Interviewer: The target is the damage-inducible protein DinB from Solitalea, or possibly one domain of it: MDILHHQYDLVKDSRQVVLHYCSAMTDEHFNVPVNNFGRGSIKTTLLHVCNTYLYWLSQFALNKEETFYQPDDINSVVDLTACFLKADEVVVEFLNAFKDPEEIITGYVSLYETNYDFGVLKLFTHVITHEFHHKGQVMSMGRILGYTPPDADILRF

The starting design is a 66-residue minibinder: SEELRRRVFAVAQIFVDDWGPGVPHEEVKYNAIATLDLKPEDYDPEDLEAIFDEFFADVRRRHRAQ

Folding the sequences together gives this model.
């Protein structure tokens, strides 16, 4: 489990590059939907990333009744940073609660109204790679809006 | 209306497809309304809510048929 905590630290380092990149944008560009990649805005895509950590790791795995962040609660990157600090707390709680990466968790998937079984390692891997999938979309949206994206990979040169 | 229903279904499905089964229903609703630029004066809130309920029921039905 120490290795998964260190892996998440690497994910957080990459996220800081993305958040810094977004902080230079106008409010209009941060909020405008970009139809070429995804259907959301930069704001709603990043918020979705944060809520996905809460959904899978807190509501599904830890069996908590979550209240998810809404787009209208987010006025700036500072508000998104606060949302991600909550997600960070959830990740730490999850990794501390589930010490065996081979453990199987049974939880409820509300979209399909049924239970599913997923491994601890699979859930963790899902949410961190999901973040990188949407990071790519955010960087592409930023490019379309006229903001040259930085290198936001784990290995940066 | 039937036209509103068709437009909502099409856009809501895009978000479900792109954001996966872990997407909260309220995120799908918010982003579909924003994408379609639906103004509160242009629809009955109860009709729109019923359309979203029907959409999510349809998602479940299609999933079970797999």
């Amino acid at each position: 489990m120490d290795i998964l905590h260190h892996q998440y630290d690497l994910v957080k380092d990459s996220r800081q590059v993305v958040l810094h990149y977004c902080s230079a944008m106008t409010d209009e560009h941060f909020n405008v939907p970009v139809n070429n990649f995804g259907r959301g805005s930069i704001k709603t895509t990043l918020l979705h990333v944060c809520n996905t950590y809460l959904y899978w790791l807190s509501q599904f795995a830890l069996n908590k009744e979550e209240t998810f962040y809404q787009p209208d609660d987010i006025n700036s990157v500072v508000d998104l940073t606060a949302c991600f600090l909550k997600a960070d707390e959830v990740v730490v709680e999850f990794l501390n609660a589930f010490k065996d990466p081979e453990e199987i968790i049974t939880g409820y998937v509300s979209l399909y109204e049924t239970n599913y079984d997923f491994g601890v390692l699979k859930l963790f891997t899902h949410v961190i790679t999901h973040e990188f999938h949407h990071k790519g979309q955010v960087m592409s949206m930023g490019r379309i809006l006229g903001y040259t994206p930085p290198d936001a990979d784990i290995l940066r040169f | 209306s039937e036209e509103l229903r068709r437009r909502v279904f099409a856009v809501a499905q895009i978000f479900v497809d792109d954001w996966g089964p872990g997407v909260p229903h309220e995120e799908v609703k918010y982003n579909a309304i924003a994408t379609l630029d639906l103004k509160p004066e242009d629809y009955d809130p109860e009709d729109l809510e019923a359309i979203f309920d029907e959409f999510f029921a349809d998602v479940r039905r299609r999933h079970r048929a797999q």

How does it sit?

Designer: All structures and outcomes here are computed, so real binding may differ. In the binder's first helix, Ile14 and Phe15 lie against target Arg39, and Trp19 against target Thr44 and His48. The following loop reaches target Tyr112, His48 and Phe68. The second helix hydrogen-bonds to target Thr44, His48, Asn51 and Asp72, while the third covers target Leu111, Tyr112 and Glu113. This design is our initial reference, the running best against which a variant is compared.

Interviewer: What happens with glutamate 27 to arginine in the binder's second helix, plus phenylalanine 56 to tyrosine in its third?

Designer: Predicted affinity is far lower. Glu27 hydrogen-bonds to target His48 and Asn51, and Phe56 rests on target Leu111, but the variant has no reliable placement. Reversing the charge could break those bonds, or the added hydroxyl could suit a greasy contact poorly.

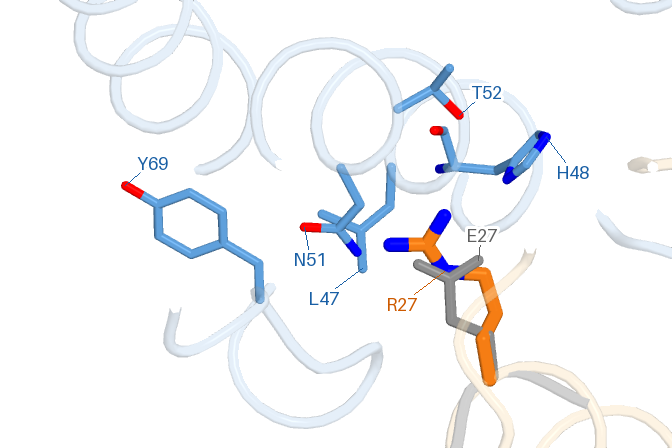
Glutamate 27 to arginine, overlaid on the earlier pose near target His48 and Asn51, with the old side chain gray, the new one orange and target residues blue. These views use one predicted model apiece and draw its polar contacts as dashes; the description keeps to bonds found in a majority of the models.

Interviewer: And proline 21 to tryptophan in the loop, with valine 59 to phenylalanine in the third helix?

Designer: This ranks much worse. Pro21 meets target Tyr112 and Val59 meets target Leu111. With large rings at both positions, no trustworthy arrangement emerges, perhaps because they crowd neighboring parts of the target.

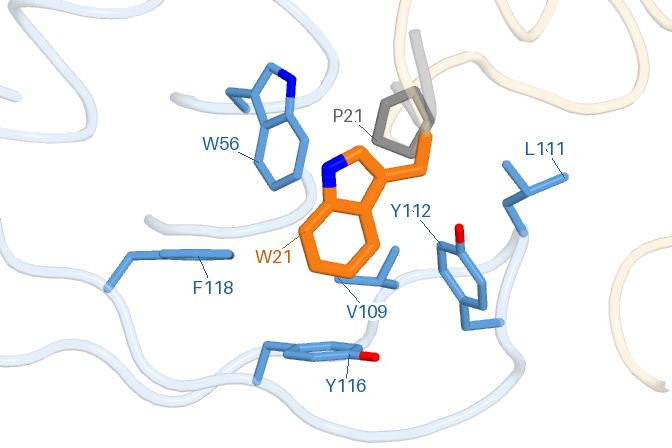
Proline 21 to tryptophan, with target Trp56, Leu111 and Tyr112.

Interviewer: Suppose we combine proline 21 to lysine, histidine 25 to asparagine in the second helix, and phenylalanine 56 to histidine?

Designer: That is expected to hurt. Lys21 keeps the contact with target Tyr112, and position 25 stays marginal. His56, however, only grazes target Leu111, and Glu27 loses target Asn51. Reduced hydrophobic packing at position 56 may contribute.

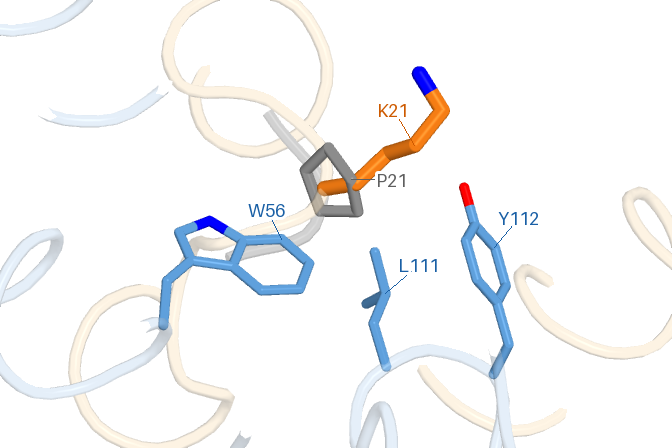
Proline 21 to lysine, beside target Trp56, Leu111 and Tyr112.

Interviewer: How about proline 21 to phenylalanine, with histidine 63 to tyrosine in the third helix?

Designer: The pair is predicted to be very harmful. In the reference both residues touch target Tyr112, and His63 hydrogen-bonds to target Tyr116. The variant cannot be placed confidently; either larger ring might be hard to accommodate.

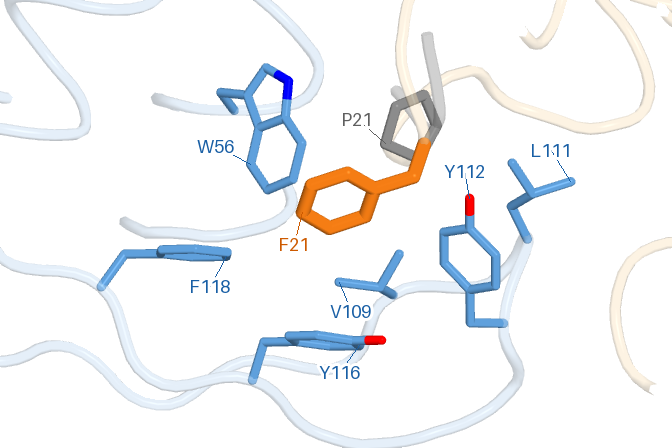
Proline 21 to phenylalanine, near target Trp56, Tyr112 and Tyr116.

Interviewer: What of proline 21 to isoleucine, with arginine 64 to phenylalanine in the third helix?

Designer: It ranks worse. Pro21 sits against target Tyr112, while Arg64 only skims that residue and target Glu113. The variant's position is uncertain, so contacts cannot tell us which edit matters.

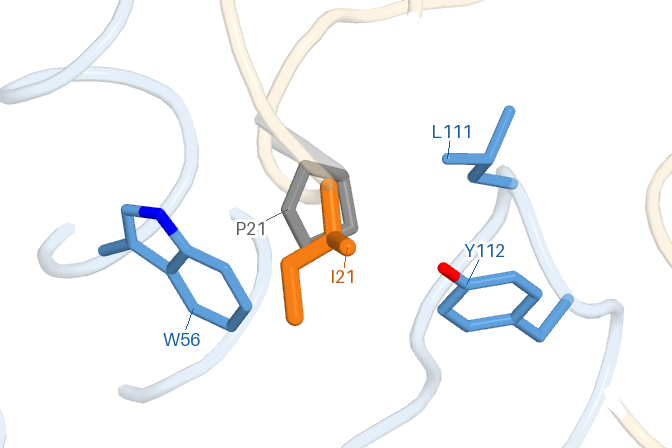
Proline 21 to isoleucine, with target Trp56, Leu111 and Tyr112.

Interviewer: And proline 21 to valine, with threonine 35 to serine in the second helix?

Designer: Predicted affinity is higher, and both edits enter the reference. Val21 touches target Trp56 and Leu111 as well as Tyr112, suggesting that a compact hydrophobic side chain fits this patch. Ser35 hydrogen-bonds to target Arg39, where threonine has no stable contact. Either gain could offset the lost bond between binder Asn31 and target Thr44.

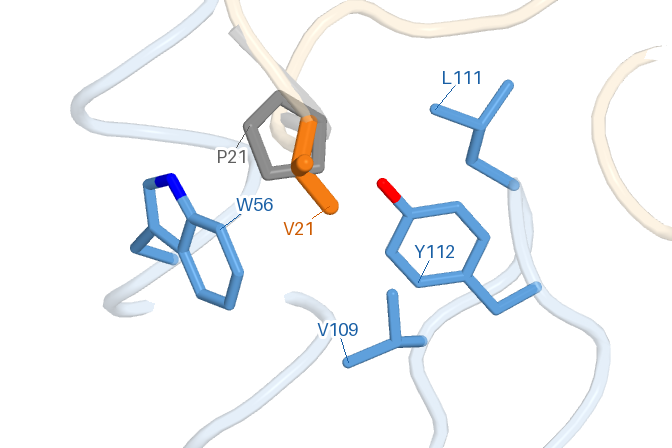
Proline 21 to valine, among target Trp56, Val109, Leu111 and Tyr112.

Interviewer: What about glutamine's turn in the loop, proline 24 to glutamine, together with valine 59 to lysine and arginine 60 to glutamate in the third helix?

Designer: The variant ranks far better and becomes the reference. Gln24 stays against target Phe68, and Lys59 against target Leu111. Glu60 still meets target Tyr112 and Glu113, but trades a salt bridge for neighboring negative charges, so local contacts do not explain the gain. Elsewhere, binder Asp18 forms hydrogen bonds to target His133 and Gln137, and Phe15 reaches target Gly40. The binder may be settling differently.

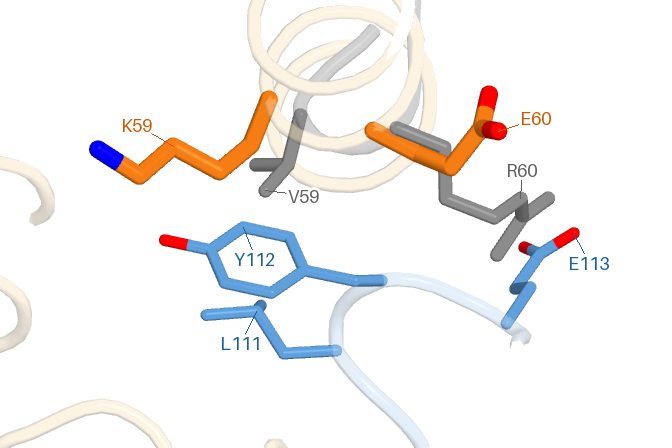
Arginine 60 to glutamate and valine 59 to lysine, by target Leu111, Tyr112 and Glu113.

Interviewer: What if we go back, with valine 21 to proline and glutamate 60 to arginine?

Designer: Predicted affinity is lower. Arg60 restores the salt bridge to target Glu113, but Pro21 gives up target Trp56. Binder Trp19 and Glu27 also lose hydrogen bonds, to target His130 and His48 respectively. The salt bridge apparently does not make up for those losses.

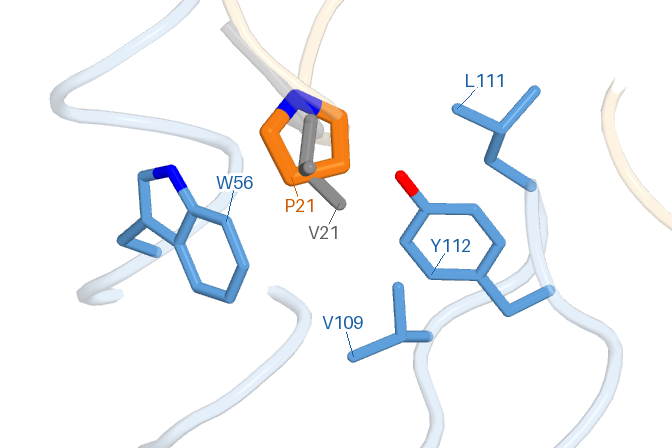
Valine 21 to proline, with target Trp56, Leu111 and Tyr112.

Interviewer: How do alanine 34 to tyrosine and serine 35 to asparagine fare in the binder's second helix?

Designer: They are expected to hurt badly. Tyr34 rests on target Pro33, which alanine hardly reaches. But serine's hydrogen bonds to target Asn35 and Arg39 give way to a bond with the Arg39 backbone, and binder Val11 loses that arginine. This target loop may prefer small neighbors.

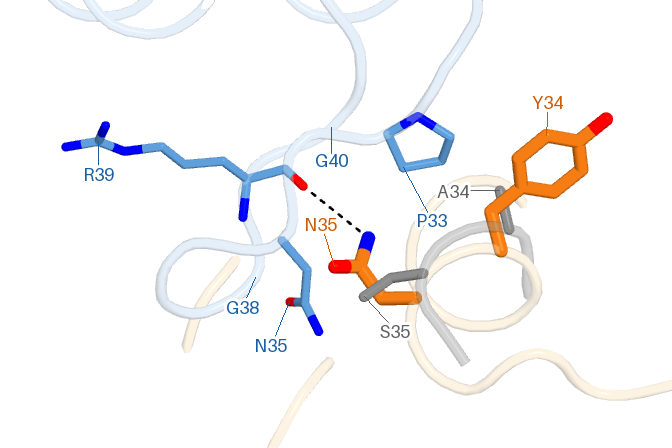
Serine 35 to asparagine and alanine 34 to tyrosine, near target Pro33, Asn35 and Arg39.

Interviewer: And alanine 34 to glutamine, alongside valine 21 to proline and glutamate 60 to arginine?

Designer: This combination ranks worse. Gln34 touches target Pro33 and hydrogen-bonds to the backbone at target position 31, and Arg60 pairs with target Glu113. Pro21 lacks valine's contact with target Leu111, and the Trp19 and Glu27 bonds disappear again. Glutamine's added contacts do not rescue the two reversions.

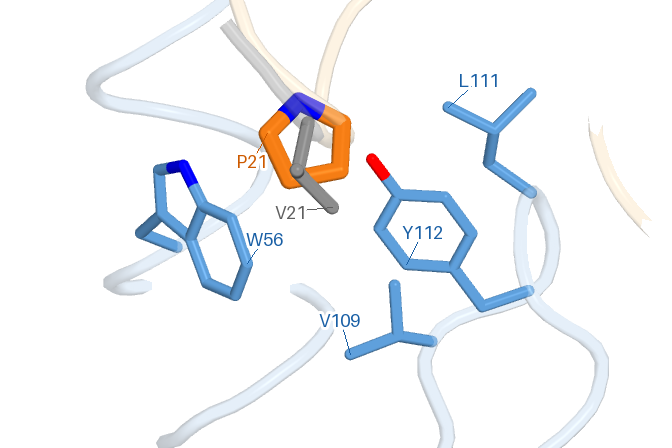
Valine 21 to proline, beside target Trp56, Val109, Leu111 and Tyr112.

Interviewer: What about valine 21 to proline and glutamate 60 to arginine with glutamine 24 to leucine?

Designer: Predicted affinity is about unchanged, so the reference stays. Pro21 retains only target Tyr112, and Arg60 makes its salt bridge. Leu24 lies against target Asn51 as well as Phe68. Since the two reversions rank worse by themselves, leucine appears to compensate, plausibly through broader packing.

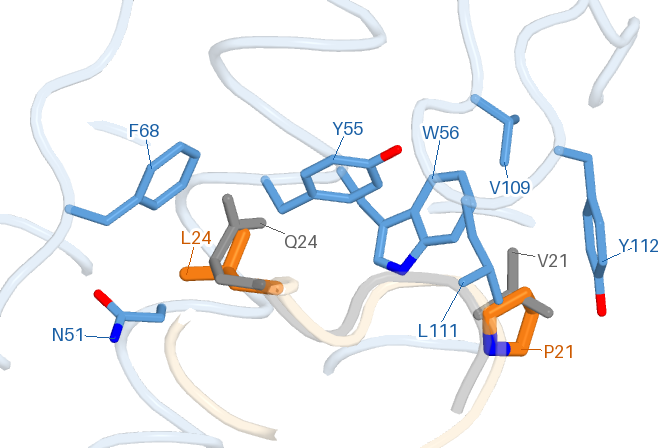
Valine 21 to proline and glutamine 24 to leucine, with target Asn51, Phe68 and Tyr112.

Interviewer: Consider isoleucine 14 to tryptophan in the first helix and tyrosine 30 to alanine in the second.

Designer: Together they are predicted to be very harmful. Ile14 lies against target Arg39, and Tyr30 against target Thr44 and Pro71. No dependable pose remains. Tryptophan may be too bulky, or alanine may leave a gap where the ring sits.

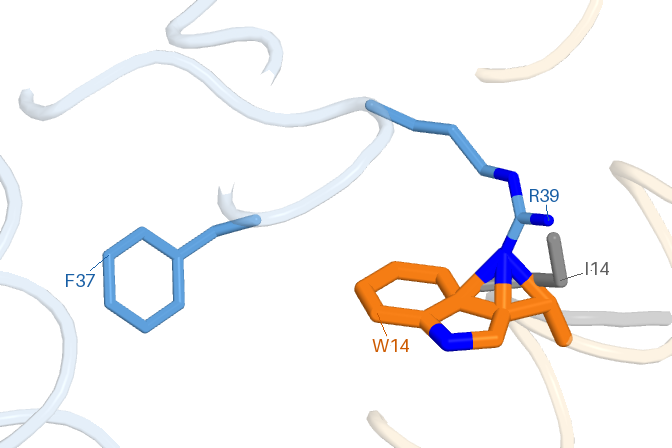
Isoleucine 14 to tryptophan, near target Phe37 and Arg39.

Interviewer: And glutamine 24 to leucine with lysine 59 to valine?

Designer: These are expected to help, and both carry forward into the reference. Leu24 again adds target Asn51 to the Phe68 contact. Val59 meets target Leu111 just as lysine does, but with a wholly nonpolar side chain. The previous comparison involving leucine points to position 24, though valine may contribute.

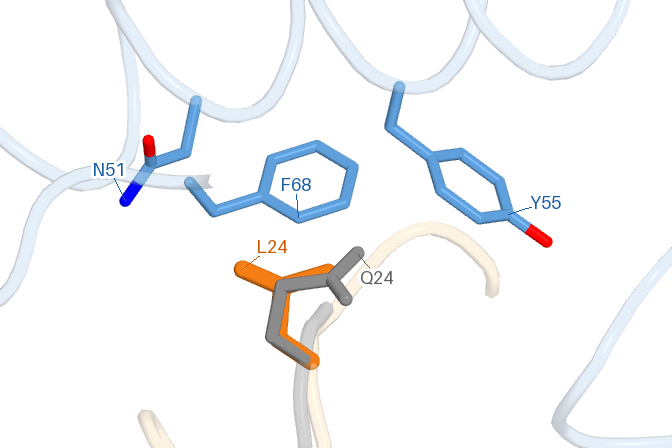
Glutamine 24 to leucine, with target Asn51, Tyr55 and Phe68.

Interviewer: What follows from valine 21 to lysine and valine 23 to threonine in the loop, plus alanine 34 to leucine?

Designer: Predicted affinity is much lower. Lys21 keeps target Tyr112 but loses Leu111, and Thr23 leaves target His48, only brushing Leu111. Leu34 gains target Pro33, while neighboring Ser35 loses hydrogen bonds to target Asn35 and Arg39. Both a more polar loop and bulk beside the serine are plausible costs.

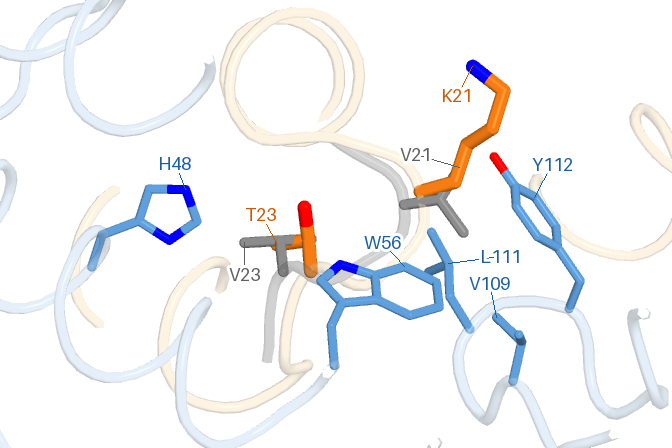
Valine 21 to lysine and valine 23 to threonine, by target His48, Leu111 and Tyr112.

Interviewer: How about tyrosine 30 to leucine and glutamate 60 to methionine?

Designer: That ranks far worse. Met60 keeps touching target Tyr112 and Glu113 without the charge repulsion. Leu30 holds on to target Pro71 but loses Thr44 and, lacking a hydroxyl, the hydrogen bond to Asp72. Binder Ser35 loses bonds too. Removing tyrosine is the more obvious suspect, though the edits are not separated.

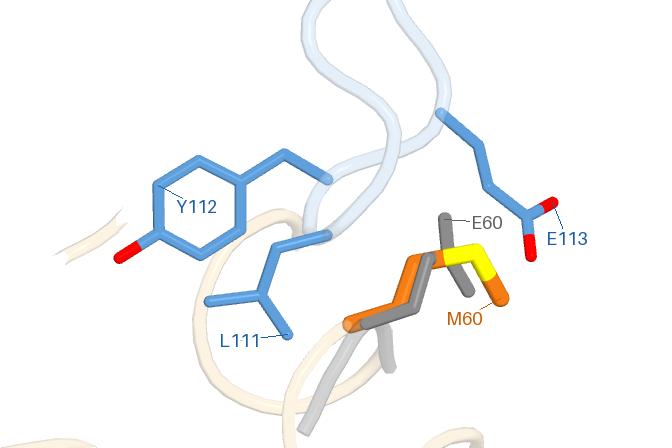
Glutamate 60 to methionine, with target Leu111, Tyr112 and Glu113.

Interviewer: And isoleucine 14 to lysine with glutamate 60 to lysine?

Designer: The pair is expected to hurt considerably. Lys60 forms a salt bridge with target Glu113 but leaves Tyr112. Where isoleucine now only skirts target Arg39, Lys14 presses a positive charge against it, which may be repulsive. Binder Val11, Val21 and Val23 also lose packing.

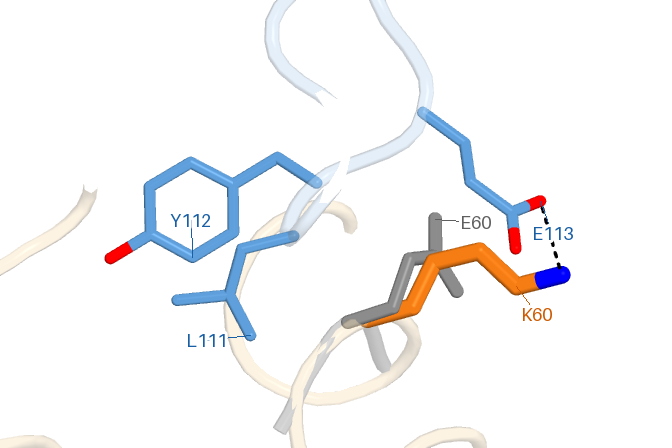
Glutamate 60 to lysine, beside target Leu111, Tyr112 and Glu113.

Interviewer: What about phenylalanine 15 to isoleucine in the first helix, with leucine 24 to phenylalanine?

Designer: Predicted affinity falls a long way. Ile15 keeps target Arg39 but loses Gly40. Phe24 adds target Tyr55 to Asn51 and Phe68, yet binder Val21 loses target Leu111 and Val23 loses target His48. The larger ring may displace the loop, or the smaller residue at 15 may loosen the helix's seating.

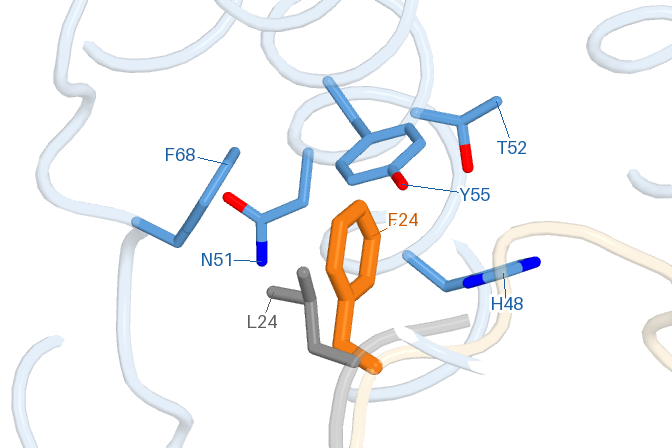
Leucine 24 to phenylalanine, among target Asn51, Tyr55 and Phe68.

Interviewer: And aspartate 18 to tyrosine in the first helix, with leucine 24 to valine and histidine 63 to methionine?

Designer: This variant ranks much worse and has no convincing placement. The edits remove the aspartate that hydrogen-bonds to target His133 and Gln137, shorten the side chain on target Asn51 and Phe68, and replace the histidine bonded to target Tyr116. Any of these could matter.

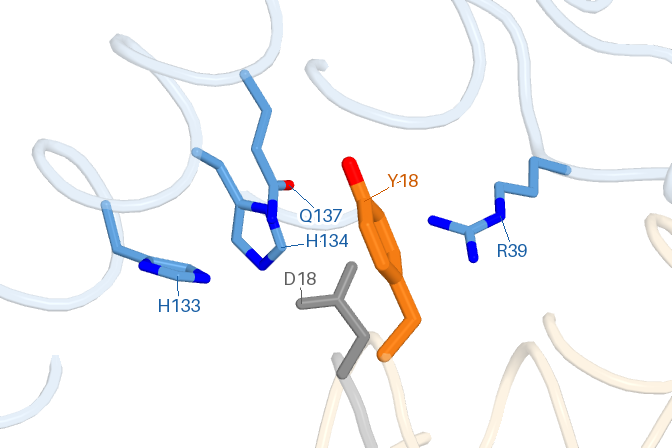
Aspartate 18 to tyrosine, near target Arg39, His133, His134 and Gln137.

Interviewer: Which design is best overall?

Designer: The one carrying proline 21 to valine, proline 24 to leucine, threonine 35 to serine and arginine 60 to glutamate. It ranks far better than the start, with a confidently predicted interface.

Its sequence is: SEELRRRVFAVAQIFVDDWGVGVLHEEVKYNAIASLDLKPEDYDPEDLEAIFDEFFADVERRHRAQ

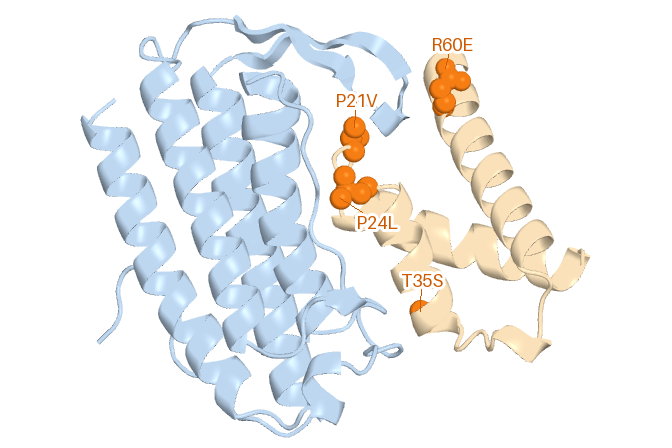
The final complex, with the target pale blue, the binder pale orange and side chains that differ from the start as orange spheres.

Interviewer: So what does this target want from a binder?

Designer: The predictions favor modestly sized hydrophobic residues in the binder's loop: Val21 against target Leu111 and Tyr112, Val23 against target His48, and Leu24 against target Asn51 and Phe68. Around them, they favor keeping Phe15 on target Arg39 and Gly40, Trp19 on target Thr44 and His48, and Phe56 and Val59 on target Leu111.

The favored polar partners are Asp18 for target His133 and Gln137, Glu27 for target His48 and Asn51, Tyr30 for target Asp72, Asn31 for target Thr44, Ser35 for target Asn35 and Arg39, and His63 for target Tyr116. Glutamate at binder position 60 accompanies the best rankings despite nearby target Glu113, for reasons the contacts leave unclear.

Since edits come in groups, the warnings are tentative. The predictions disfavor large rings or lysine at binder position 21, bulk at 34, a positive charge at 14 and removal of Tyr30. They also caution against pursuing a salt bridge or an extra contact at the expense of the surrounding fit.